# Design review: a minibinder against a Marinitoga pyridoxamine 5'-phosphate oxidase N-terminal domain-containing protein

Target sequence: MDKKEVMKKLGKFLAETKTGVLGWVNKDGYPELRWMSPCLMPYNTDCTYAITLEDFPKVNDLKNNGKVQWLIQNKSLTEVINIYGKINIIEDALFKSEVLENLSSNLVAIWKLEDDAEFVVLETIIEEIVYYDTMKGIKERINFREE

Starting binder: SNKLSPKKVRKIILRAMKKARRDGEYDADTVIHYAVKMFREAVANGEDDDDDDALTLQDFIFILHAIL

Structure prediction before any mutation:
């Protein structure tokens, strides 16, 4: 399985379930876990994208330590993706608008006519994906790091 | 209708954040707790909306978890 194939699977899981669990390290060194709604862009970036409120505590944690994991699965819980990566926080208004359009119509409706930046983009730069197919007993490790 | 407009929902999120800060408990679960309570109060006070883009409480809860 290559990068293109696993990203296609990831897109399918997100379209199906719309959620993933984000794991990060807080300022005290403890793991934090939240389920969130990430998306992919319609063009290849080897990244996932989510939004959160700009001054929310997790944003400060991520500025301190950007190393994260996402846990994303299909609806039947028979296939699982672990994403290892690093979050960049993006505040650019045009890019925020682009990400919003790919997330949900409800989020667009809430923020569509506003340019006050109440949210930021969490861009996860993917470093490694571990894919499991539990039914078939398949485990794949896909390296995204360019060296 | 038991739905609130997107503009009302945004104001509720901002008010819930402000209240959580004032109470010294600025975290996701506290903001969500306040926001859901404010949503229910707004509907109970007749602020509900039938527009096509209005959000149910379930829609709102999903959004809160998606971004907090």

The starting design was a 68-residue minibinder with three helices. Helix 1 lay against target A109, I110 and L53, and formed salt bridges to target E118 and D55. The following loop and helix 2 covered target F56 and P57 and reached R34. Helix 3 and the C-terminus met target W35, I51 to L53, N106, L107 and W111. All structures and outcomes here were computed, and none was tested by experiment.

## Trial 1: I63Y/L68Y

Upon I63Y/L68Y, the complex was predicted to form far less readily. Binder I63 had rested on target N106, L107 and I110, and L68 on target L53 and F56. The variant could not be placed reliably, so its contacts are unknown. One or both tyrosines may have been too bulky.

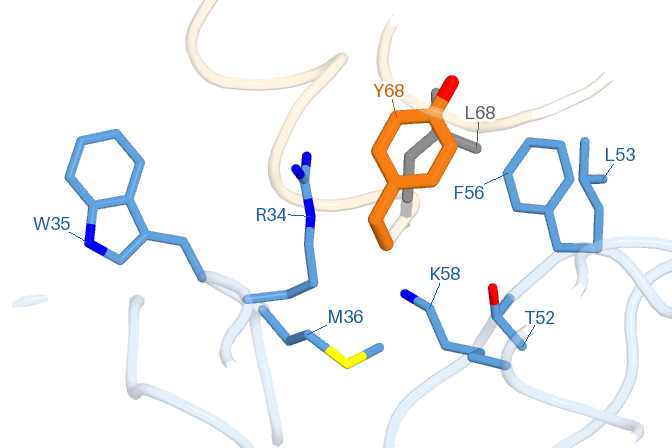
L68Y beside target L53, F56 and K58, with the old side chain gray, the new one orange and target residues blue. Throughout, dashed lines are the polar contacts of just the one model drawn; a bond that most other predictions lack is treated as absent in the text.

## Trial 2: R15K/M17I

The R15K/M17I variant was expected to bind on par with the starting design. Position 15 stayed off the interface, and isoleucine took over methionine's hydrophobic contact with target L53. Binder R10 and L14 lost touch with target E118 at no evident net cost. Neither swap was kept.

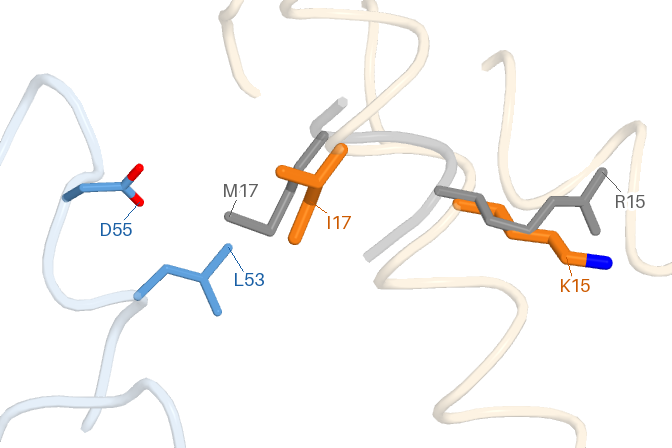
M17I and R15K, shown with target L53 and D55.

## Trial 3: R10E

As a result of R10E, predicted affinity was lost. Binder R10 had lain along target I110 and E114 and paired with E118, whereas glutamate only grazed target K112. Binder P6 and L14 lost their contacts too. A negative charge near the target's glutamates probably pushed helix 1 out of place.

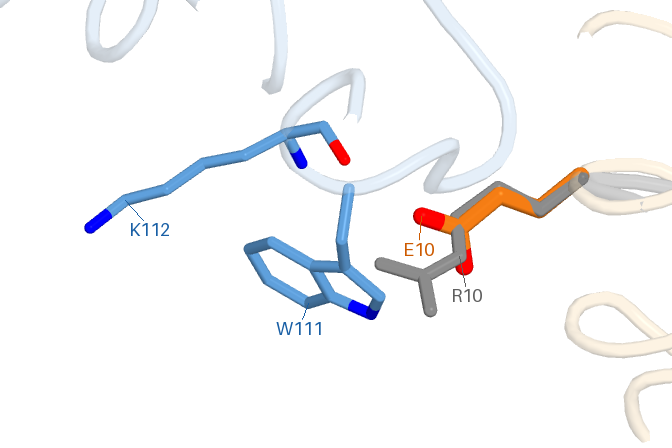
R10E near target W111 and K112, with the old binder overlaid on the new pose.

## Trial 4: V9I/Y26W/A28S

After V9I/Y26W/A28S, the modelled binder held on about as tightly as the starting design. I9 still met target I110. W26 covered target F56 and P57 as tyrosine had, and hydrogen-bonded to the backbone of target D55. S28 touched target R34 as well as F56. The swaps largely preserved existing roles and were not kept.

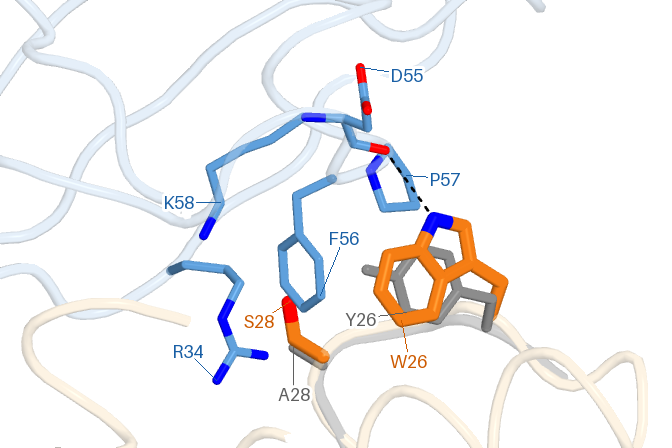
Y26W and A28S among target R34, D55, F56 and P57.

## Trial 5: R21K

Upon R21K, the complex was predicted to form more readily, making this the best design so far. Both residues formed a salt bridge from helix 1 to target D55, so the contacts do not explain the gain. Lysine's smaller charged tip may have fitted the spot better.

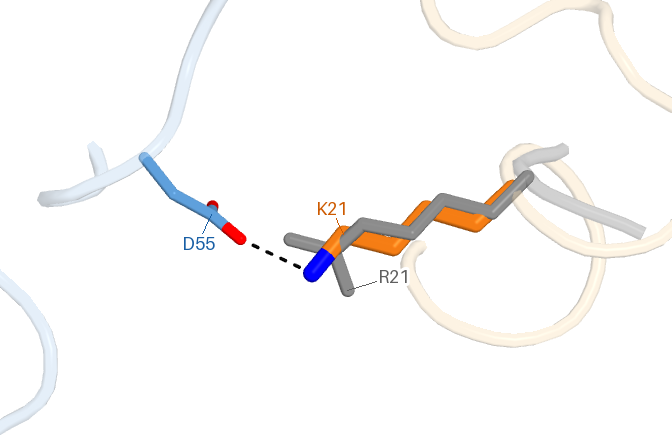
R21K next to target D55.

## Trial 6: I67L

The I67L variant was expected to bind more weakly than the best design so far. Leucine, near the end of helix 3, retained target I51, W111 and the backbone hydrogen bond to T52, but traded L107 for L53. Binder A66 lost its backbone bond to target S37, and the contacts with target E118 went too. This hydrophobic pocket seemed sensitive to where the side chain branches.

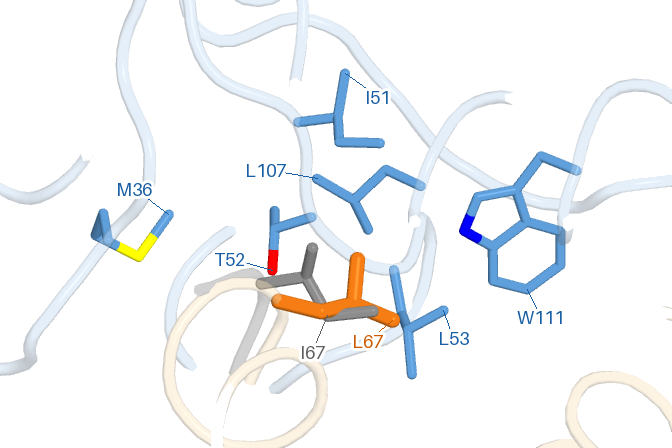
I67L among target I51, L53, L107 and W111.

## Trial 7: M17A/A35L/F60V

As a result of M17A/A35L/F60V, predicted affinity was gained, and all three swaps were carried forward. Alanine only brushed target L53, where methionine had made fuller contact, and positions 35 and 60 remained off the interface. Binder L55 gained target I110, while A28 left target F56. Repacking within the binder may have improved its seating, but no single swap can be credited.

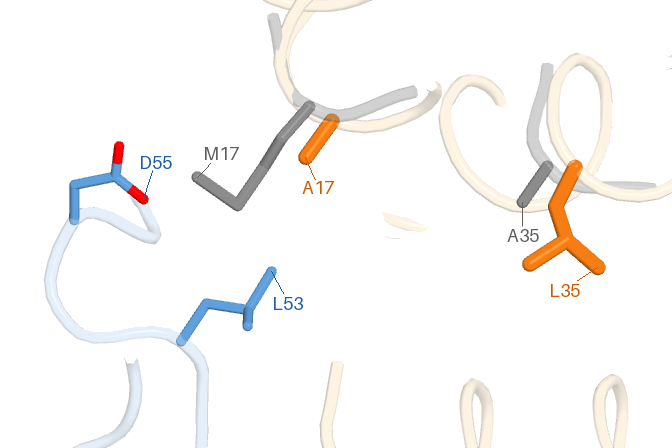
M17A and A35L, shown with target L53 and D55.

## Trial 8: I13F/D27N/A66E

After I13F/D27N/A66E, the modelled binder held on more loosely than the best design so far. F13 added target L53 to the contact with W111, and position 27 still only skimmed target F56. E66 added hydrogen bonds to target S37 and S104, while binder F62 lost target T19. Crowding by phenylalanine or partial burial of glutamate's charge could have outweighed the new contacts.

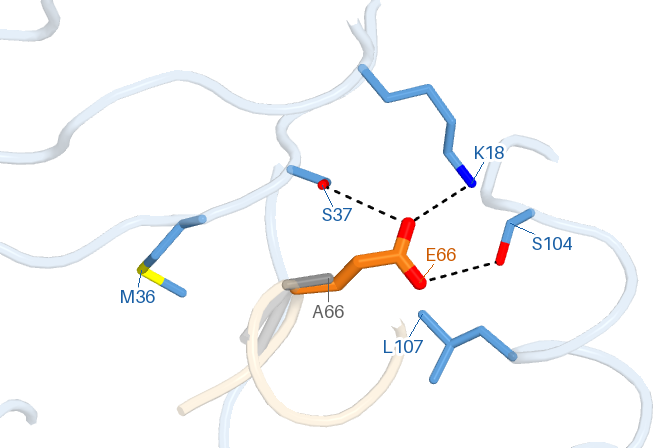
A66E near target M36, S37 and S104.

## Trial 9: H65M/A66Y

Upon H65M/A66Y, the complex was predicted to form about as readily, and the pair was not kept. M65 stayed on target W35 and made a backbone hydrogen bond to target R34. Y66 kept its backbone bond to target S37 and spread over T19, W35 and M36. Losses elsewhere, including the salt bridge from binder D29 to target R34, may have offset this.

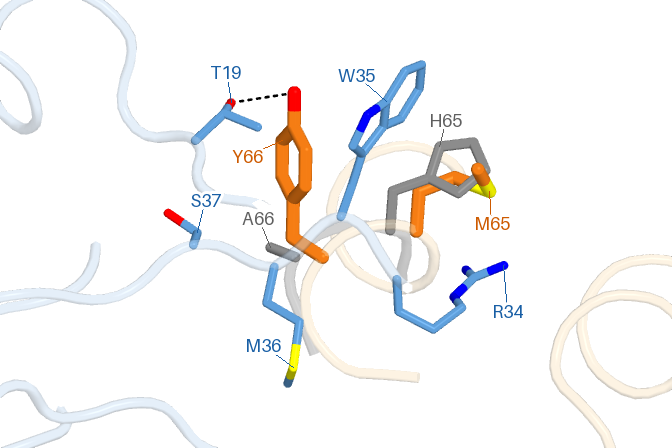
A66Y and H65M against target T19, R34, W35, M36 and S37.

## Trial 10: A17M/D27M

The A17M/D27M variant was expected to bind far more weakly than the best design so far. M17 regained its contact with target L53, and M27 stayed at the fringe of target F56. Binder Y26 lost target P57, and R10 and L14 lost target E118. Methionine at 17 had been tolerated earlier, so the cause may have been its new surroundings after trial 7, or the removal of aspartate from the loop.

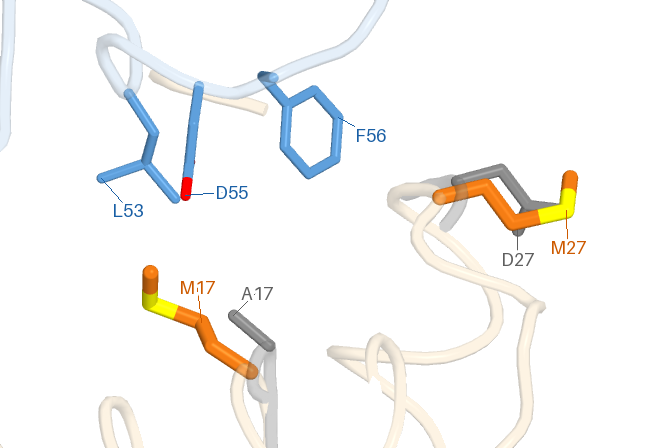
A17M and D27M near target L53, D55 and F56.

## Trial 11: K21H/Y26H

As a result of K21H/Y26H, predicted affinity was lost. H21 no longer reached the target, and H26 stayed on target F56 and P57 without tyrosine's hydrogen bond to D55. Histidine is shorter than either residue and mostly neutral, so target D55 lost both its partners, the likely cause.

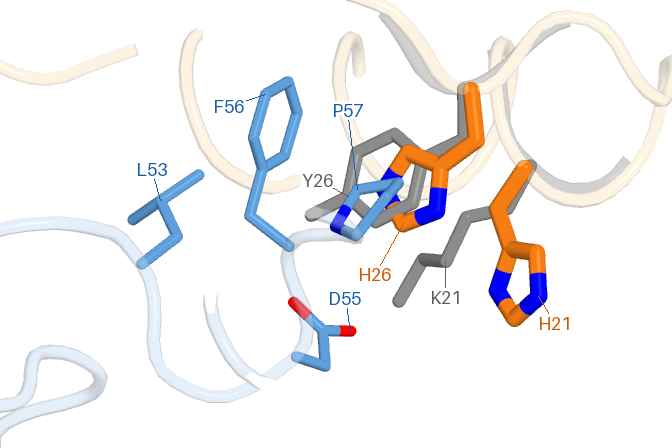
Y26H and K21H around target D55, F56 and P57.

## Trial 12: K7R/I63A

After K7R/I63A, the modelled binder held on more tightly, and this became the best design so far. Position 7 was off the interface with either residue. Alanine at 63 gave up target N106 and only lightly met L107 and I110, while binder I13 gained target I110 and L14 gained target W111. The smaller side chain may have let helix 1 settle closer, though neither swap was tried alone.

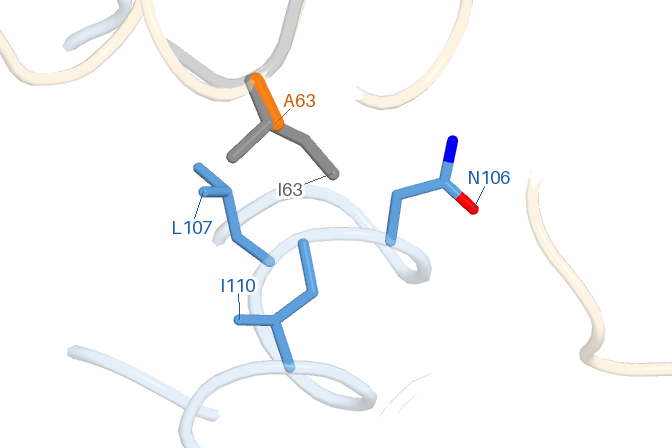
I63A facing target N106, L107 and I110.

## Trial 13: P6L/R7K

Upon P6L/R7K, the complex was predicted to form far less readily. Leucine touched target A109 as proline had, and K7 just reached target L113. Binder L55 lost target N106, while A66 gained target L107. These small shifts do not account for so large a drop.

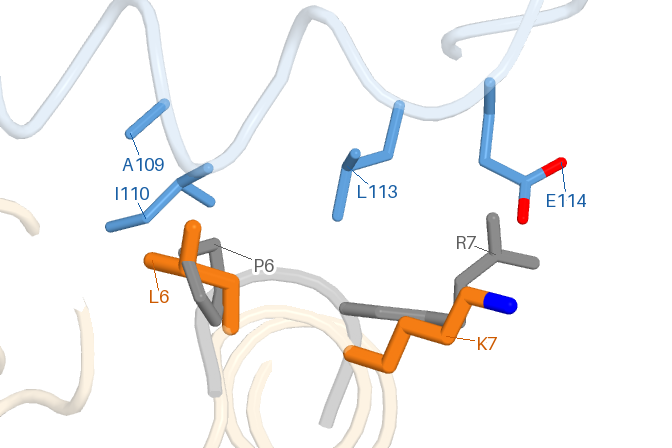
P6L and R7K near target A109, I110 and L113.

## Trial 14: P6K

The P6K variant was expected to bind far more weakly than the best design so far. Lysine also touched target A109, and binder L55 and A66 shifted as in trial 13. Since a hydrophobic and a charged replacement fared alike, proline itself probably mattered, perhaps because its compact, rigid ring shaped the start of helix 1.

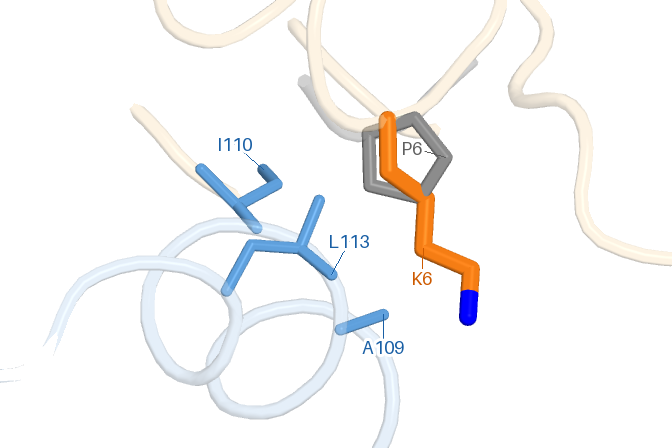
P6K near target A109, I110 and L113.

## Trial 15: K11R/D49S

As a result of K11R/D49S, predicted affinity was neither gained nor lost. Neither position 11 in helix 1 nor position 49 in a loop engaged the target before or after, consistent with the neutral outcome. The swaps were not kept.

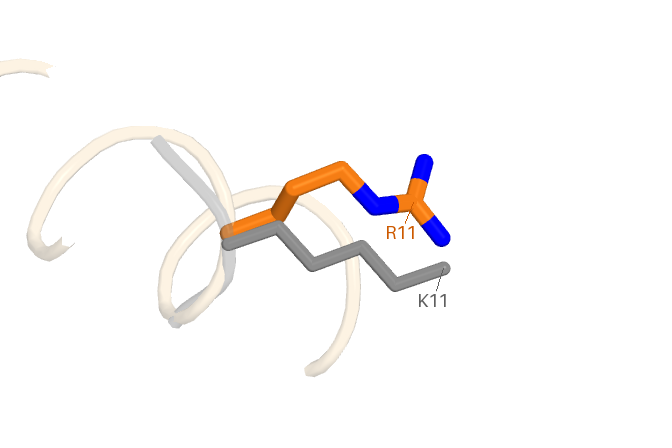
K11R, with no target residue close enough to be drawn.

## Trial 16: R10H

After R10H, the modelled binder held on about as tightly as the best design so far, which was retained. By this stage R10 lay on target I110 and W111 without a salt bridge. Histidine kept both contacts and added target E114. Together with trial 3, this suggested that position 10 needed to pack well and avoid negative charge more than it needed a positive one.

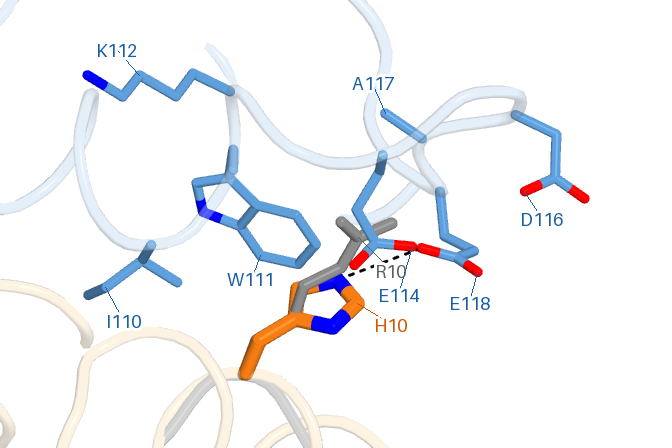
R10H beside target I110, W111, E114 and E118.

## Trial 17: A63W

Upon A63W, the complex was predicted to form far less readily. Tryptophan pressed against target S104, N106 and L107, where alanine had made only light contact. Binder I13 lost target I110, and I67 lost target W111. The large ring probably wedged the surfaces apart, in keeping with the tyrosine variant of trial 1.

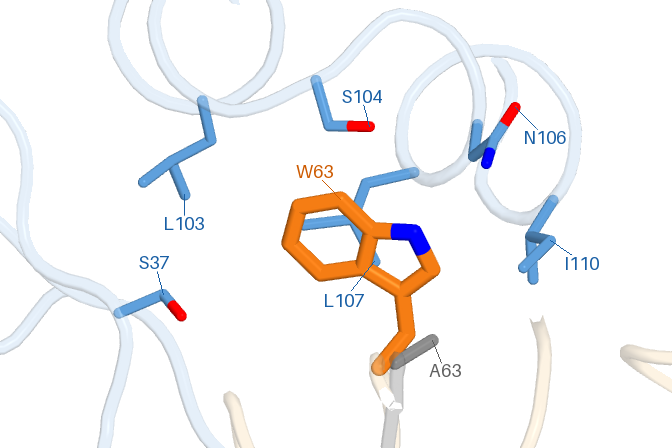
A63W against target S104, N106 and L107.

## The resulting design

The best design overall came from trial 12 and carried K7R/M17A/R21K/A35L/F60V/I63A. It was predicted to bind far better than the start, with a confidently modelled interface.

Final binder: SNKLSPRKVRKIILRAAKKAKRDGEYDADTVIHYLVKMFREAVANGEDDDDDDALTLQDVIFALHAIL

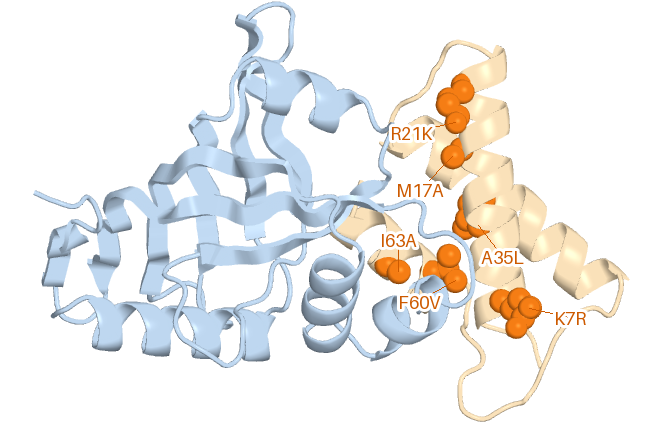
The final complex, with the target pale blue, the binder pale orange and side chains that differ from the start as orange spheres.

## What this target wants

The predictions favored close hydrophobic packing on target L107, I110 and W111. Binder V9, R10, I13, L14 and L55 covered I110 and W111, and proline at 6 sat on target A109. Isoleucine was preferred to leucine at 67, between target I51, L107 and W111, and L68 rested on target L53 and F56. Alanine at 17 and 63 belonged to the best design, though each arrived with other swaps.

On the polar side, the predictions favored lysine at 21 for target D55, with tyrosine at 26 bonding to D55 and covering F56 and P57. Tryptophan appeared tolerable at 26. Binder D29 paired with target R34, and the backbone of binder residues 66 to 68 bonded to target S37, T52 and K58.

The predictions argued against replacing P6, putting an acid at 10 or a large aromatic at 63, and stripping target D55 of its partners. Extra contacts alone were a poor guide, since several variants added them without any predicted gain.